Start with a histidine, set in a loop just beyond a strand that carries a tyrosine and a tryptophan. It belongs to our target, adenosylcobinamide kinase from Bacillaceae, and a 64-residue minibinder meets it with both helices. Every structure and outcome we discuss is computed, and none is measured.

The target: MDMQLVVGGAYSGKRKIVKQSCENLILHSAYNGDEFSKWQTSLKQNSTFVMEGWEKWVEEQLISGKSIDEVKSFFIEEIDKLCEAEKSLQFPFYFIMLEMGRGIVPMLEKNRNIRDVCGWILQYAANKAEEVYYCWHGLARKIK

The starting binder: MSLRELLAEFERKMTQKFAAEAELQQNDTPAIRQRIQRLDRELDDLDRRIFAAKAALGIPNDDP

This is the structural model for those sequences.
Amino acid sequence: MDMQLVVGGAYSGKRKIVKQSCENLILHSAYNGDEFSKWQTSLKQNSTFVMEGWEKWVEEQLISGKSIDEVKSFFIEEIDKLCEAEKSLQFPFYFIMLEMGRGIVPMLEKNRNIRDVCGWILQYAANKAEEVYYCWHGLARKIK
Amino acid sequence: MSLRELLAEFERKMTQKFAAEAELQQNDTPAIRQRIQRLDRELDDLDRRIFAAKAALGIPNDDP
Repeated sequence: MDMQLVVGGAYSGKRKIVKQSCENLILHSAYNGDEFSKWQTSLKQNSTFVMEGWEKWVEEQLISGKSIDEVKSFFIEEIDKLCEAEKSLQFPFYFIMLEMGRGIVPMLEKNRNIRDVCGWILQYAANKAEEVYYCWHGLARKIK
Repeated sequence: MSLRELLAEFERKMTQKFAAEAELQQNDTPAIRQRIQRLDRELDDLDRRIFAAKAALGIPNDDP
């Protein structure tokens, strides 16, 4: 069983799309203050495990002073662990990832490092995923 | 353009971008990279116009 990836800009309806596709959803969300490293404590039998807010967790790592390469390596290793856990546990994992620079908030100067790392992590997750869905404005399309 | 037309145009441009990204993996050239950059700018513009059209019609945005 391989991970499912749902991607799109801010306010594109990503969480709604996942909810339509599964029952008994357990959400591990940076937006709710969940710590990335605690994802194993959210796992529950007979549920779909969903992780969202990856851009917030990336930001936290960069602010802590880690280099871009360290942050990339950390999330690559963690994605590999998550995919192995999914295979071992045999229930669905969904990653919901923000496409940085899409949505109603314009990409200010800012945080080019967050955008670059998030883009790299998104590409890695898309290569690992069985299917990839792109969401925009409440619509969804399978792109892988 | 109406909201419906903007949404359809967004999907069309997004489809072109995914095809260009597949081409990039086969043959990485500056021309393909420039095409993807142009499509990204067009998609950003369509996003802004769609949000504006939804606001003008009183249609709420979707969840993050």

Each round mutates the incumbent, the best design so far. The mutated residues are always the binder's.

## Round 1: E11I

E11, in the first helix, lies against the target's W136 and forms a salt bridge with its R141. With E11I, predicted binding goes down. No reliable pose emerges, but isoleucine cannot pair with arginine, which may be the cost.

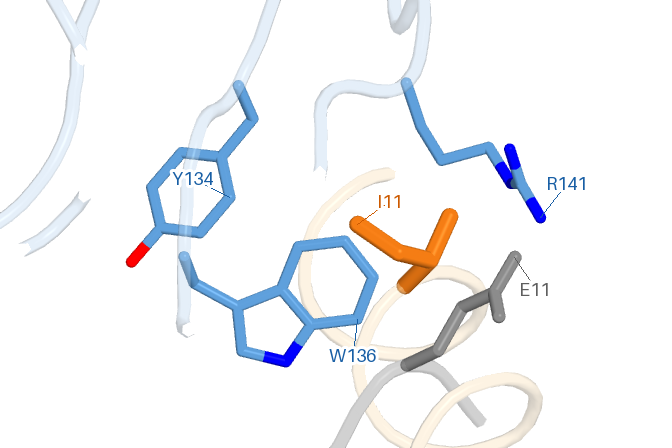
E11I near the target's Y134, W136 and R141, with the old side chain gray, the new one orange and target residues blue. Here and below, any dashes link polar atoms that lie close in one sampled model; a bond that most other predictions lack is treated as absent in the text.

## Round 2: F18Q

Further along, F18 rests on the target's Y134 and I143. Engineer in F18Q, and the target is expected to find a looser partner. The placement is uncertain; a polar amide probably suits this greasy patch poorly.

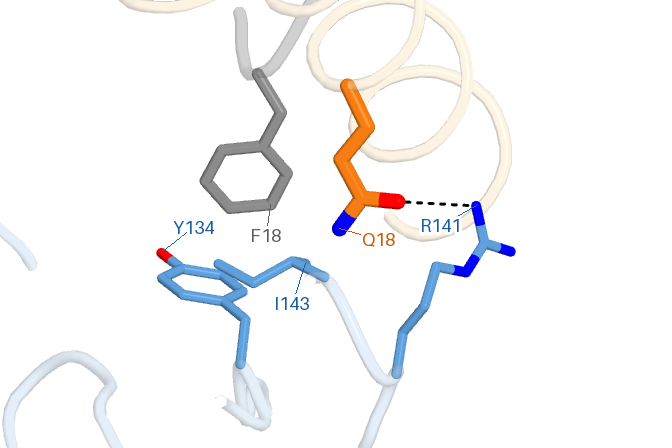
F18Q with the target's Y134, R141 and I143.

## Round 3: E11Q

E11Q revisits the glutamate beside the target's W136 and R141. This variant is the weaker predicted binder, with no dependable pose. Glutamine keeps the shape and drops the charge, so the charge seems to matter.

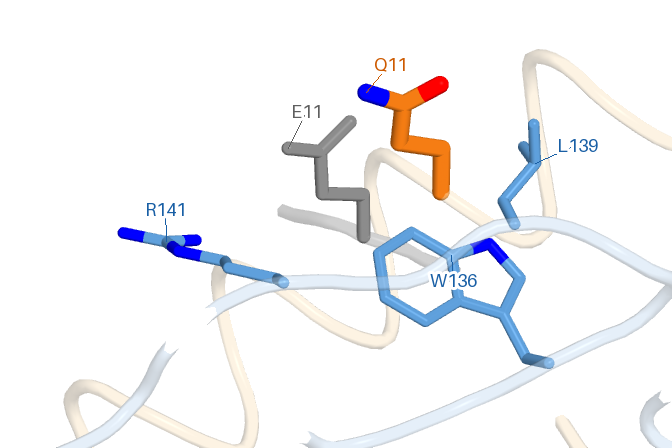
E11Q with the target's W136, L139 and R141.

## Round 4: D47S and D62V

D47, in the second helix, hydrogen-bonds to the target's H137 and G103 backbone. D62, in the tail, touches the target's S12 and G13, pairs with K16 and bonds to the G138 backbone. With D47S and D62V, computed binding falls. The complex is unresolved, and either lost carboxylate could be responsible.

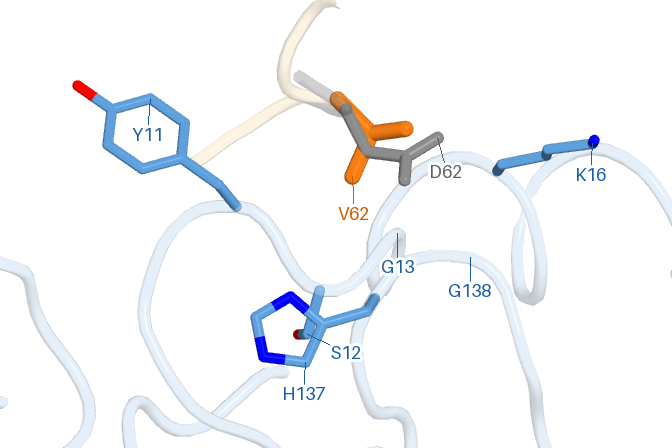
D62V with the target's Y11, S12, G13, K16, H137 and G138.

## Round 5: F10W

F10, in the first helix, leans on the target's Y134 and W136. F10W gives the target a far looser partner, by prediction. We have no trustworthy pose, but the larger ring may simply not fit.

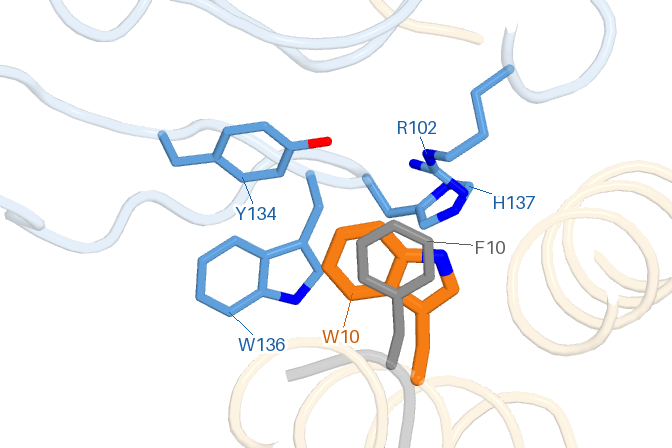
F10W with the target's R102, Y134, W136 and H137.

## Round 6: T15D

T15, in the same helix, only grazes the target's R141. The T15D variant is modelled as the weaker binder. Yet aspartate gains a salt bridge to R141, while the binder's F10 loses the target's Y134 and other contacts shift. The contacts offer no clear explanation.

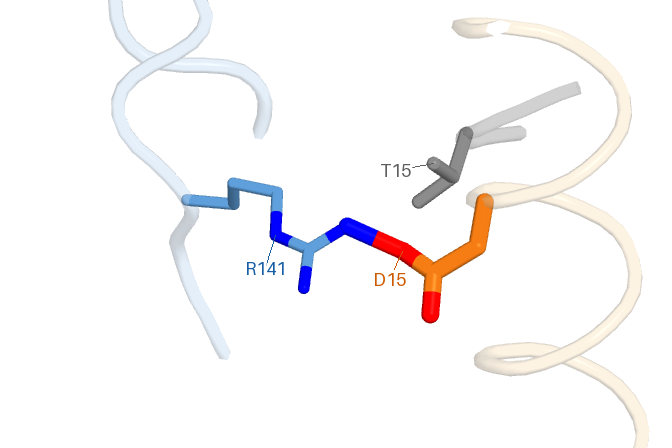
T15D with the target's R141.

## Round 7: L7Q

L7, early in the first helix, sits against the target's H137 and L139. With L7Q, predicted binding drops sharply and the pose becomes doubtful. Those neighbours probably prefer a nonpolar side chain.

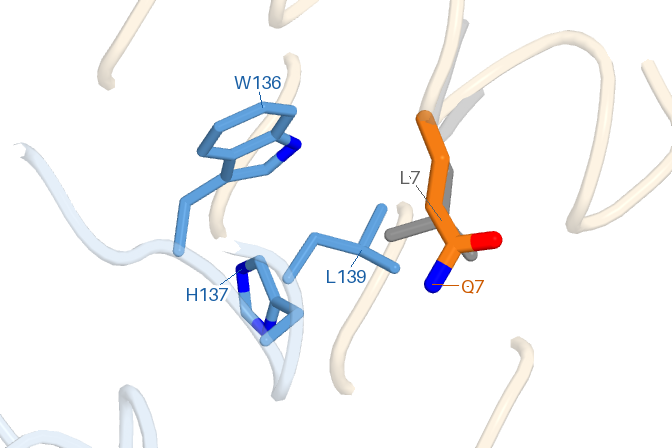
L7Q with the target's W136, H137 and L139.

## Round 8: M14G

M14, midway along that helix, presses on the target's Y134. Put in M14G, and the target is expected to find a far tighter partner, our new incumbent.

Glycine hardly reaches the target's E99 and Y134, so look at its neighbours. The binder's F10 gains the target's H137, although F51 loses I104. The binder's K17 moves clear of the target's like-charged R102, settles against E99 and hydrogen-bonds to the M100 backbone. Glycine usually destabilizes a helix, but here removing bulk plausibly lets the helix seat better.

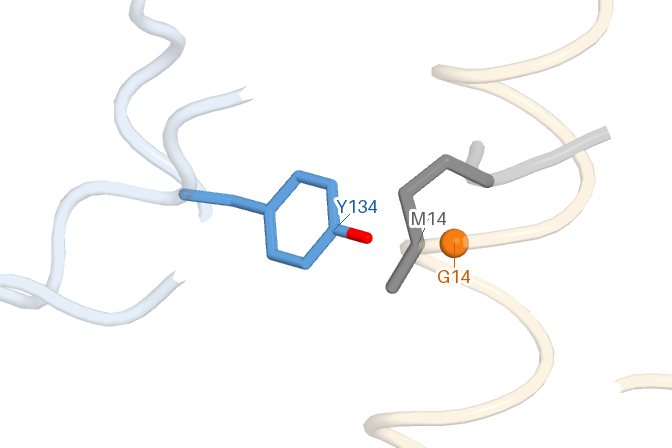
M14G with the target's Y134.

## Round 9: K17R and D63G

K17 now contacts the target's E99 and M100, near the positive R115. D63, in the tail, skims the target's Y11, S12 and G13. The variant with K17R and D63G is the stronger predicted binder, and both mutations carry forward.

Arginine keeps lysine's contacts. G63 makes backbone hydrogen bonds to the target's S12 and G13, perhaps through glycine's flexibility, and the binder's E21 reaches the target's G119. Other contacts come and go, and we cannot divide the credit.

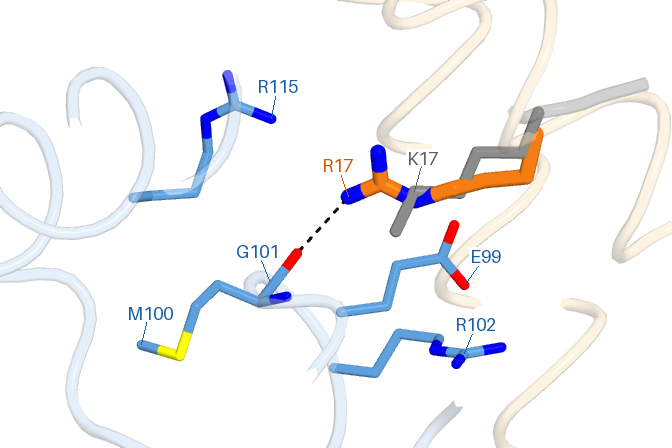
K17R with the target's E99, M100, G101, R102 and R115.

## Round 10: L43A and F51I

In the second helix, L43 lies along the target's R102, and F51 meets its Y11 and H137. With L43A and F51I, computed binding plunges, leaving no credible pose. Both side chains shrink, so lost packing is a likely cause, at either position.

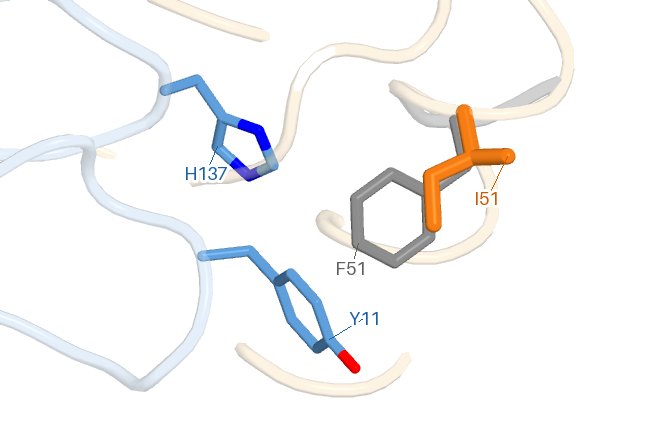
F51I, laid onto the earlier design's pose, with the target's Y11 and H137.

## Round 11: D62E

D62 now touches the target's H137 and G138, bonding to the latter's backbone. With D62E, the target should find an essentially unchanged partner, and the incumbent stays. Glutamate reaches a salt bridge with the target's K16, but the G138 bond goes, as do the backbone bonds of the binder's G63. These may cancel.

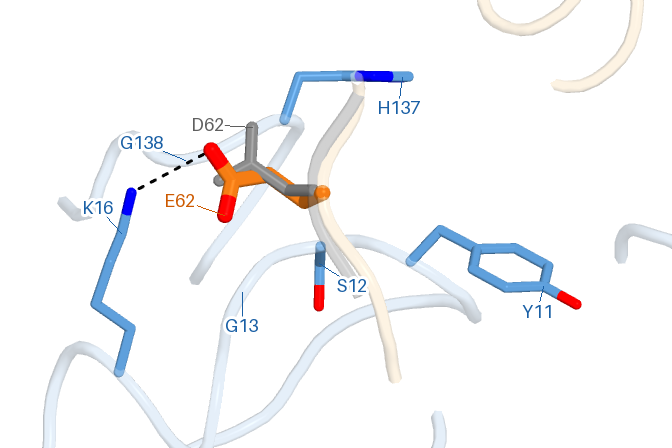
D62E with the target's Y11, S12, G13, K16, H137 and G138.

## Round 12: L43K

L43K replaces the leucine lying along the target's R102. This variant is predicted to be about as strong as the incumbent and is not kept. Lysine pairs with the target's E99 and hydrogen-bonds to Y134, but R102's nearby positive charge and lost packing elsewhere probably offset that.

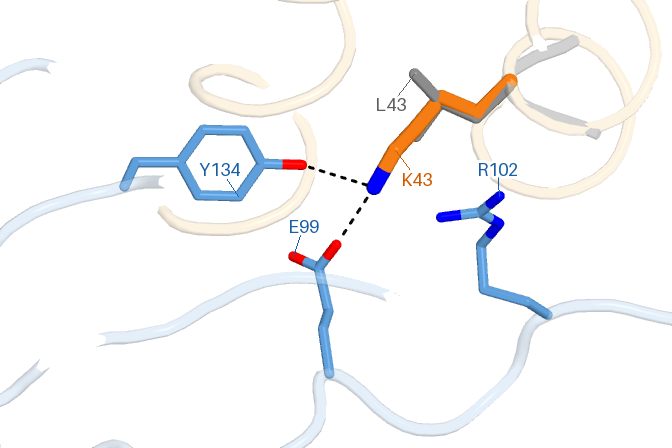
L43K with the target's E99, R102 and Y134.

## Round 13: G14Y and D62G

G14 just brushes the target's E99 and Y134, while D62 holds its H137 and G138. With G14Y and D62G, predicted binding falls steeply, and the placement is unclear. Restored bulk at 14 would fit round 8, but the tail mutation may contribute.

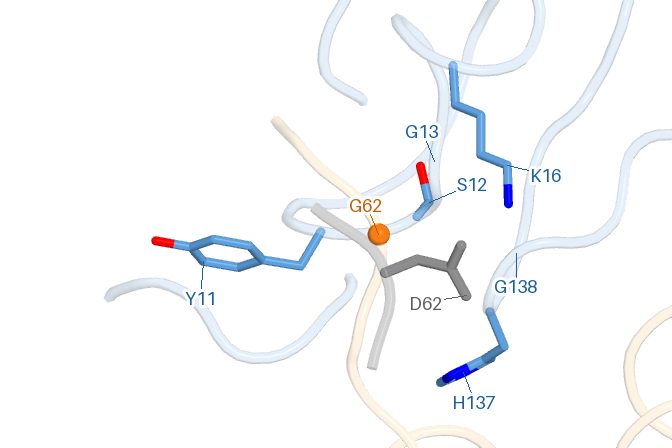
D62G with the target's Y11, S12, G13, K16, H137 and G138.

## Round 14: D62S

D62S changes that same contact with the target's H137 and G138, this time alone. The target is expected to find much the same partner, so the incumbent stands. Serine keeps the H137 contact and the G138 backbone bond, suggesting that charge is dispensable here.

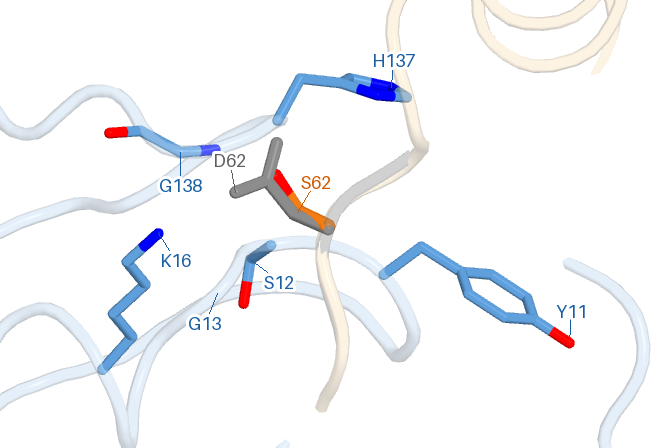
D62S with the target's Y11, S12, G13, K16, H137 and G138.

## Round 15: R17Q and F18R

R17 engages the target's E99 and M100. F18 nestles among its V7, L122, Y134 and I143, with a backbone bond to Q123. The variant with R17Q and F18R is by far the weaker modelled binder and has no convincing pose. A charge in that hydrophobic pocket looks costly, though losing R17 could also matter.

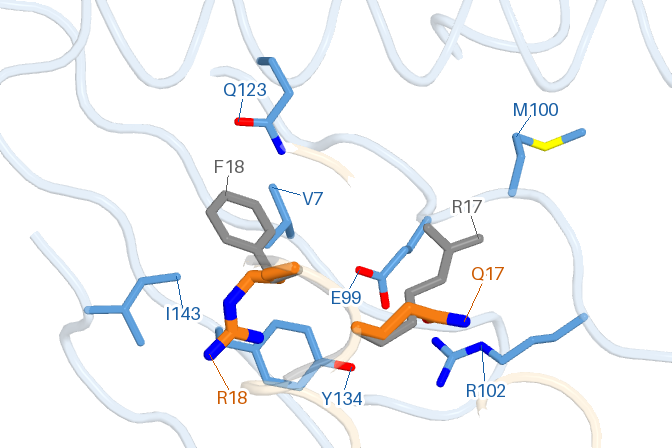
F18R and R17Q, laid onto the earlier design's pose, with the target's V7, E99, M100, R102, Q123, Y134 and I143.

## Round 16: F18I

F18I puts a branched side chain in place of the ring in that same pocket. Predicted binding goes down. Isoleucine keeps the target's Y134 and I143 but loses V7, L122 and the Q123 bond, even as the binder's R17 gains a salt bridge to E99. The pocket seems to need size as well as greasiness.

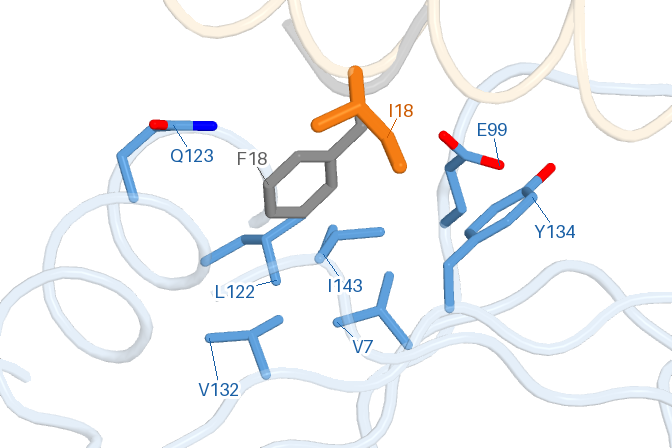
F18I with the target's V7, E99, L122, Q123, V132, Y134 and I143.

## Round 17: L7E

L7 touches the target's H137 and L139, and its backbone bonds to W136. With L7E, the target is predicted to find a looser partner. Glutamate retains W136 and L139 but loses H137. As with glutamine, polarity seems unwelcome.

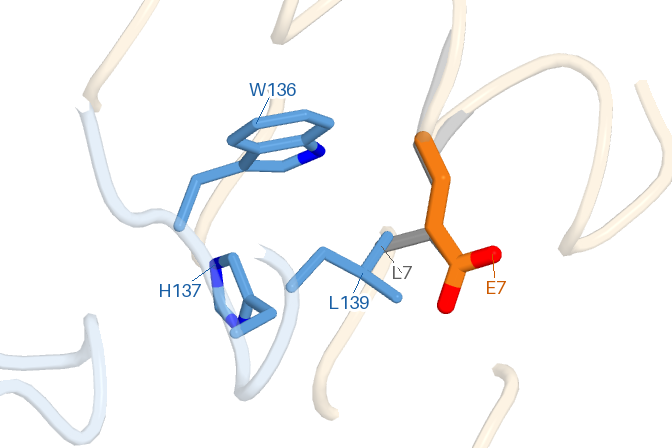
L7E with the target's W136, H137 and L139.

## Round 18: R17Q and P64L

R17 holds the target's E99 and M100, and the terminal P64 makes backbone bonds to its K14 and R15. The variant with R17Q and P64L is much the weaker computed binder. Glutamine turns to hydrogen-bond with the target's R102, and leucine lies against Y11. Both sets of original contacts vanish, and either loss might explain the drop.

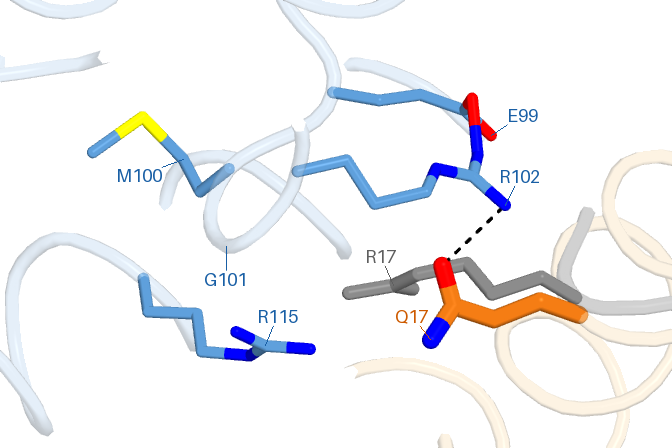
R17Q with the target's E99, M100, G101, R102 and R115.

## What the target wants

The best design is the one from round 9, carrying M14G, K17R and D63G. Its modelled interface is confident, and it is predicted to bind far better than the start.

The final binder: MSLRELLAEFERKGTQRFAAEAELQQNDTPAIRQRIQRLDRELDDLDRRIFAAKAALGIPNDGP

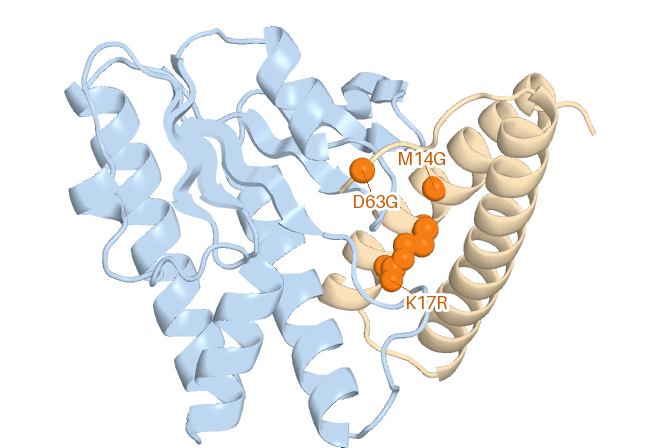
The final complex, with the target pale blue, the binder pale orange and side chains that differ from the start as orange spheres.

On the first helix, the predictions favor leucine at 7 against the target's H137 and L139, phenylalanine at 10 beside W136, and glutamate at 11 for R141. They favor glycine at 14, near Y134, and phenylalanine at 18 to fill the pocket of V7, L122, Y134 and I143.

The best design also has a long, positive side chain at 17 by the target's E99 and M100, D47 and F51 around H137, and G63 and P64 bonding backbone to backbone with S12 through R15. These were only changed in pairs, so their individual worth is less certain. Position 43 tolerates lysine, and 62 tolerates glutamate or serine.

The predictions argue against polar residues at binder positions 7 and 18, losing the charge at 11, a bigger ring at 10, aspartate at 15 and bulk at 14. New salt bridges alone bring no predicted gain here; the large gain comes from taking a side chain away.